# Designing a minibinder against BrxC

The target is the monothiol bacilliredoxin BrxC from Bacillus subtilis.

Target sequence: MAKQLIQSEEEFKRIAEQEGVFVFLKHSTTCPISQAAFHEFDAFANQHEDVPAYYLQVQEARPLSNFIAETYGVKHESPQIFIIQNGEVKWHTSHSQITEAAIEQHLS

Starting binder sequence: SNLLKRRLRRIYERKARYLFNKMRRLIEELEEDGDLENARLLRRVVRKFEEMLKRYFEETMPAKTVQQIRDDAEDVFGEMESLIAEFERRLRR

Structure prediction before any mutation:
């Protein structure tokens, strides 16, 4: 239902193995644009309770953030969001492009 | 470490000033184009970045390692550059 904070590589490996779709946000607590993206992500998660929604705080989990970039081959940015479906990145975007509408558009 | 952090702070303050100047020029161009909504939005974002960077240099940076400071700067400046690119696109539309 609500968004879930994931801060370790082990936690991420478990959610990354799940079938179906989930969304994952790299959130930066020190960046003004990241707060707006976090609001959009939170709004999405609250309106789409059937879609698992996870996030990390980059400054608190830099190793995990790097592991994600290596795992999916996507350059690290912050804020950055992923839609992962059946273990593959279906869509990703960053910075001001992260909106509730954009997430919804690429979910289906 | 203290010497290196001081040097990094000077470098990053200079880069931040450069990027803020680009944003302010972009605000002026948006105003001249009559796009007051985007100009006001960008002005608000610039103010938030200025406040955040001041706190970062004064309160956060002392407790960080040099590598953490470099990582944080890459994130913040990447965000600022992405914002500039976005509003440049809006201006041309």
């Amino acid at each position: 239902m609500a968004k879930q904070l994931i801060q370790s590589e082990e936690e991420f490996k478990r959610i990354a193995e799940q079938e179906g779709v989930f969304v994952f946000l790299k959130h930066s607590t020190t960046c003004p644009i990241s707060q707006a993206a976090f609001h959009e992500f939170d709004a999405f998660a609250n309106q789409h309770e059937d879609v698992p929604a996870y996030y990390l705080q980059v400054q608190e989990a830099r190793p995990l953030s790097n592991f994600i970039a290596e795992t999916y081959g996507v350059k690290h940015e912050s804020p950055q969001i992923f839609i992962i479906q059946n273990g593959e990145v279906k869509w990703h975007t960053s910075h001001s492009q992260i909106t509730e509408a954009a997430i919804e558009q690429h979910l289906s | 470490s203290n010497l290196l952090k001081r040097r990094l702070r000077r470098i990053y303050e200079r880069k931040a000033r450069y990027l803020f100047n680009k944003m302010r020029r972009l605000i002026e161009e948006l105003e001249e184009d009559g796009d007051l909504e985007n100009a006001r939005l960008l002005r608000r974002v610039v103010r938030k970045f200025e406040e955040m960077l001041k706190r970062y240099f004064e309160e956060t940076m002392p407790a960080k390692t040099v590598q953490q400071i470099r990582d944080d700067a890459e994130d913040v400046f990447g965000e600022m550059e992405s914002l500039i690119a976005e509003f440049e696109r809006r201006l041309r539309r």

All structures and binding effects described here are computed, not measured.

## 1. K64S/E79M

K64S/E79M underperforms the starting binder, the initial template, in silico. In the binder's third helix, Glu79 lies against target Cys31, Ile33 and Pro79 and hydrogen-bonds to the backbone of Ile33 and Ser34. Methionine cannot replace those bonds and meets target Ser78 instead, while loop residue 64 loses a faint contact with target Gln59. The binder shifts, with its Leu41 and Val45 replacing Lys48 and Phe49 at the interface. Losing the carboxylate is the likelier cause, though it is not tested alone.

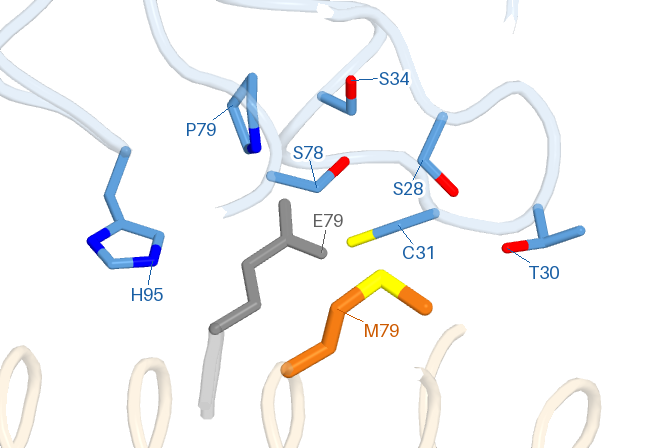
E79M beside target Ser28, Thr30, Cys31, Ser34, Ser78, Pro79 and His95, with the old side chain gray, the new one orange and the target residues blue. Each close-up shows one of several predicted models, with close polar atoms joined by dashes; the discussion ignores those that don't recur across predictions.

## 2. D72Y/D75N

D72Y/D75N is predicted to be strongly deleterious. Both third-helix aspartates form salt bridges with target Arg62, and Asp75 also hydrogen-bonds to target His76 and rests against Ser78. With neutral replacements, the binder cannot be placed reliably, which suggests that the arginine needs an acidic partner.

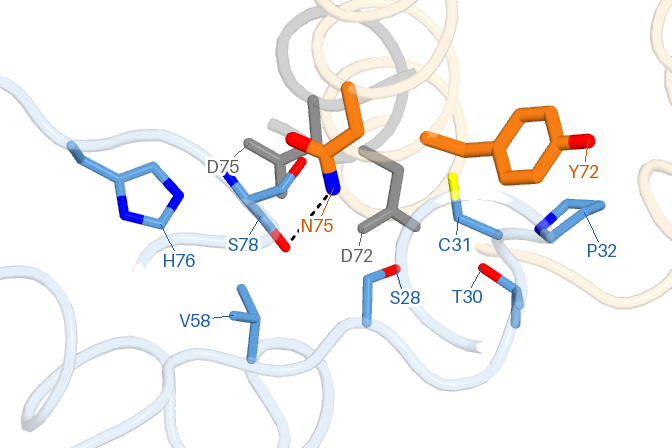
D75N and D72Y near target Thr30, Cys31, Val58, His76 and Ser78.

## 3. R44N/S82A

R44N/S82A is predicted to be neutral, and the template stays. Binder position 44, in the second helix, has no lasting target contact with either side chain. In the third helix, Ala82 still lies against target His95 but lacks serine's hydrogen bond to it, so that bond appears dispensable.

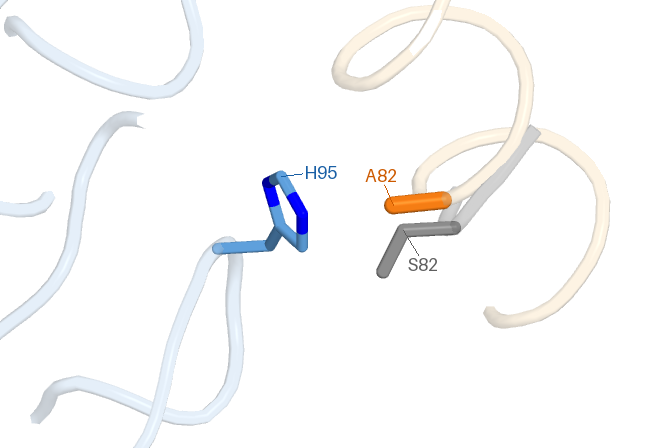
S82A beside target His95.

## 4. D72W/V76Y

The D72W/V76Y design underperforms in silico. Tryptophan removes the salt bridge to target Arg62, and tyrosine replaces a compact third-helix valine that sits against target Cys31. No dependable binding arrangement emerges, and either lost charge or added bulk could be responsible.

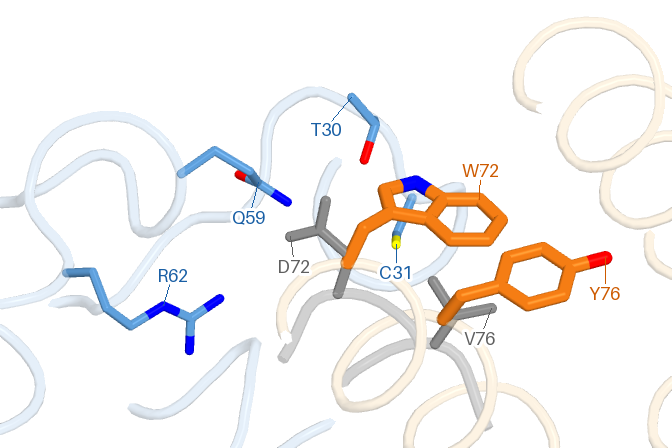
D72W and V76Y near target Thr30, Cys31, Gln59 and Arg62.

## 5. D71Y/E86L

D71Y/E86L underperforms by a wide margin in silico. In the template's third helix, Asp71 leans on target Arg62 and pairs with its charge, while Glu86 grazes target Ser96. Less polar side chains may suit these partners poorly, but the modelled complex is too uncertain to show how.

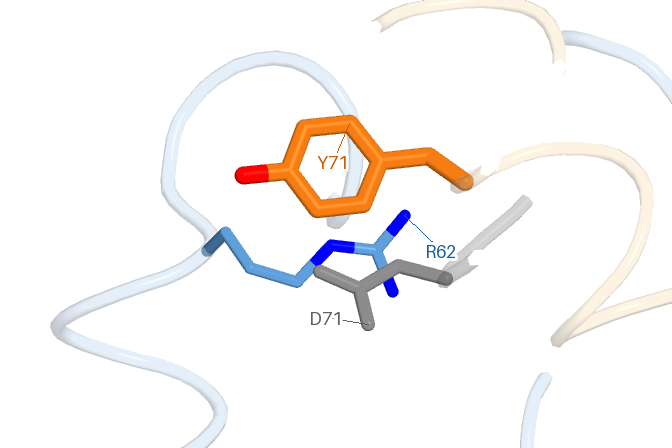
D71Y beside target Arg62.

## 6. V76A/R93Q

V76A/R93Q probably underperforms in silico and is not adopted. Binder Ala76 loses valine's contact with target Cys31, and terminal residue 93 has no stable partner before or after. Binder Glu79 also loses its backbone hydrogen bonds to the target, so any penalty may be indirect.

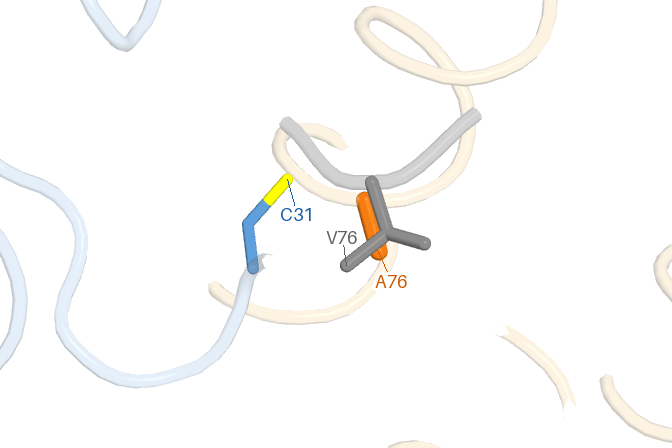
V76A beside target Cys31.

## 7. D71G/S82A

D71G/S82A is predicted to be beneficial and becomes the template. Binder Gly71 gives up the salt bridge and only brushes target Arg62, while Ala82 stays against target His95. Since S82A was part of a neutral pair in design 3, D71G may contribute, but the contacts do not explain the gain.

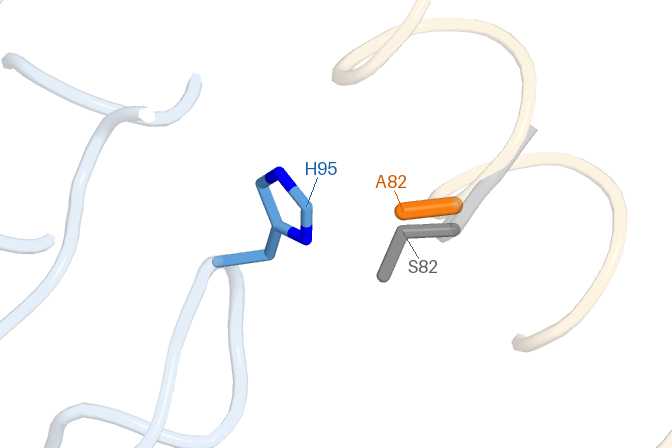
S82A next to target His95.

## 8. E51R/G71D/A82S/F87Y

Against the new template, E51R/G71D/A82S/F87Y underperforms in silico. The restored binder Asp71 and Ser82 touch target Arg62 and His95 without recovering their polar bonds, and positions 51 and 87 form no persistent contacts. Binder Phe49 loses target Ile33, and Glu79 loses its bonds to the target backbone. These losses may explain the decline but cannot be traced to one substitution.

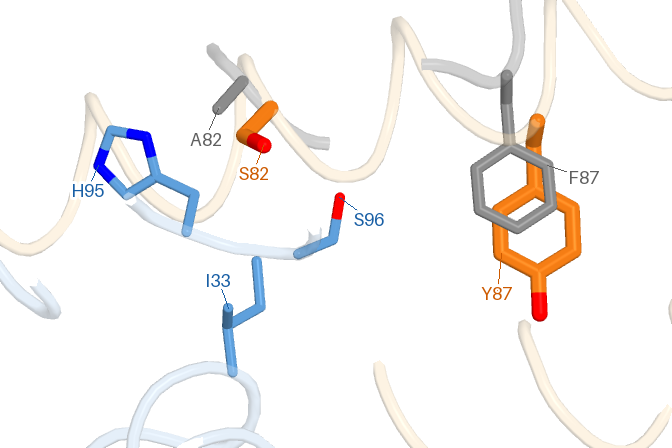
A82S and F87Y near target Ile33, His95 and Ser96.

## 9. L36Y/R44N/T60E/G71D

L36Y/R44N/T60E/G71D is predicted to be deleterious. In the binder's second helix, Tyr36 and Asn44 find no regular partner, and Glu60 just reaches target Thr30. Binder Asp71 regains its salt bridge to target Arg62 and adds a backbone hydrogen bond. However, binder Lys48, Phe49 and Asp75 lose contact with target Pro32, Ile33 and Ser78, respectively, which may outweigh the bonds gained.

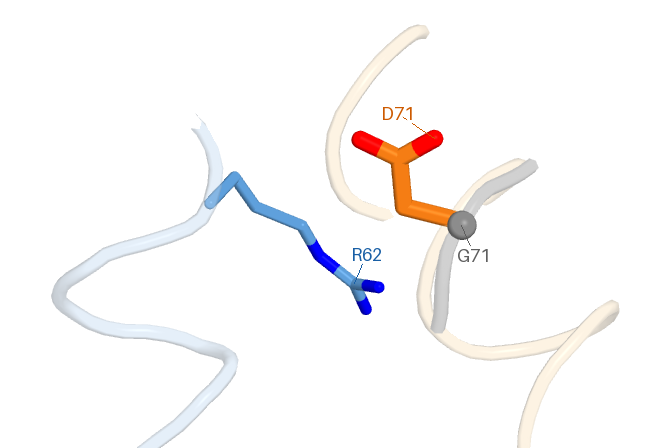
G71D beside target Arg62.

## 10. V45M/A82Q

V45M/A82Q outperforms the template in silico and replaces it. In the second helix, Val45 hardly reaches target Ile33, whereas the longer, flexible methionine settles against it. Binder Gln82 contacts target His95, as alanine did. The added hydrophobic contact is a plausible source of the gain, although neither substitution is isolated.

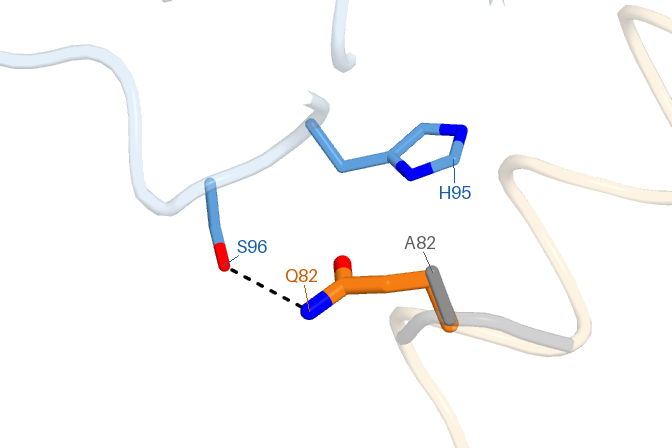
A82Q near target His95 and Ser96.

## 11. R6A/V76A/Q82A/R93Q

R6A/V76A/Q82A/R93Q is predicted to be beneficial and is carried forward. Binder position 82 keeps its contact with target His95. In this template Val76 only skims target Cys31, as does Ala76, so shortening it may cost less than in design 6. The two replaced arginines, in the first helix and at the terminus, have no stable target partner. Nothing in the contacts accounts for the improvement.

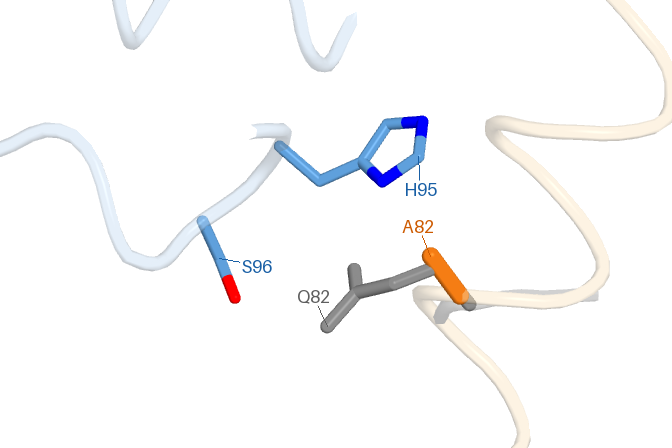
Q82A near target His95 and Ser96.

## 12. K48M/M52L

The prediction for K48M/M52L is strongly deleterious. These second-helix positions keep their respective target partners, Pro32 and Thr30. Between them, however, binder Phe49 moves from target Pro32 and Ile33 to Cys31, and binder Glu79 loses its hydrogen bond to the Ile33 backbone. Removing lysine's charge or introducing a branched leucine may disturb the fit of these other residues.

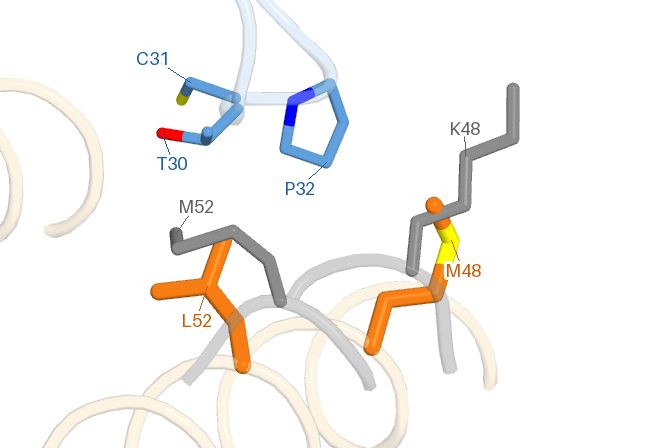
M52L and K48M near target Thr30, Cys31 and Pro32.

## 13. R17Q/N38G

R17Q/N38G slightly outperforms the template in silico and takes its place. Neither position, in the first and second helices respectively, engages the target before or after. Elsewhere, binder Glu86 gains a hydrogen bond to target Ser96, an indirect change that could underlie the small benefit.

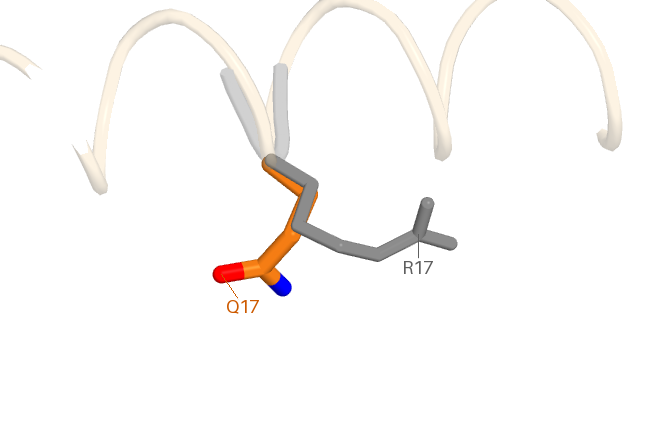
R17Q, with no target residue near enough to be drawn.

## 14. E29Q/Y56F

E29Q/Y56F is predicted to be slightly beneficial and becomes the template. It removes a charge from the binder's first helix and a hydroxyl from its second. Neither site holds a target contact in either form, so the interface offers no explanation.

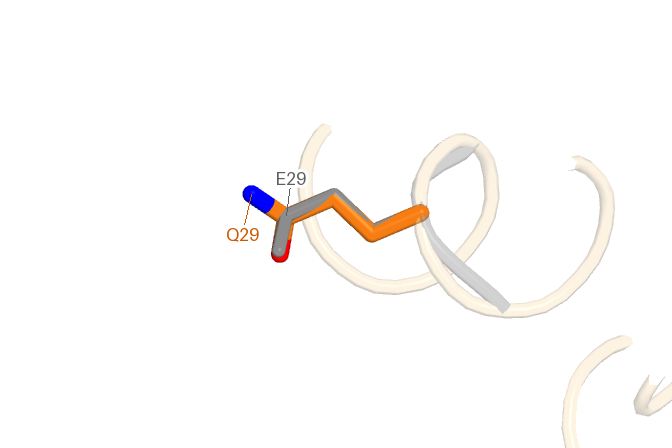
E29Q, with no target residue close enough to show.

## 15. L4E/G71D

L4E/G71D performs on a par with the template in silico and is not retained. Binder position 4, in the first helix, remains without a target partner. Asp71 lies more fully against target Arg62 than glycine does, but forms no salt bridge, and binder Met52 adds a contact with target Cys31. Any advantage of glycine at 71 thus seems to depend on context.

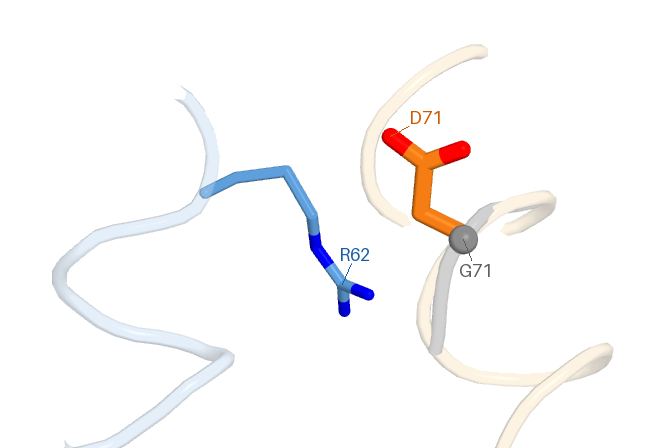
G71D next to target Arg62.

## The final design

Design 14 is the best overall. It far outperforms the starting binder in silico, has a confidently predicted interface, and carries R6A/R17Q/E29Q/N38G/V45M/Y56F/D71G/V76A/S82A/R93Q.

Final binder sequence: SNLLKARLRRIYERKAQYLFNKMRRLIEQLEEDGDLEGARLLRRMVRKFEEMLKRFFEETMPAKTVQQIRGDAEDAFGEMEALIAEFERRLRQ

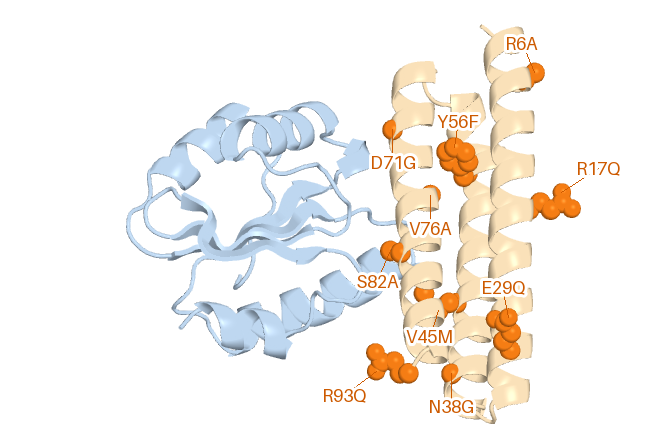
The final complex, with the target pale blue, the binder pale orange and the side chains that differ from the start as orange spheres.

## What BrxC wants from a binder

The predictions favor an acidic face on the binder's third helix. Glu79 hydrogen-bonds to the target backbone at Ile33 and Ser34, Asp72 and Asp75 pair with target Arg62, and Asp75 also bonds to target His76. Farther along, binder Glu86 reaches target Ser96. Position 71 needs no charge, and alanine at 82 is enough to meet target His95.

On the second helix, they favor keeping Lys48, Phe49 and Met52, whose nonpolar portions gather around target Pro32, with the aromatic ring also covering Ile33. Methionine at binder position 45 accompanies a gain, although its contact with target Ile33 is not among those of the final interface.

The predictions disfavor designs that replace binder Glu79 with methionine, neutralize Asp72 and Asp75, put large aromatics at 71, 72 or 76, or carry K48M/M52L. Each of these cautions rests on substitutions made in combination.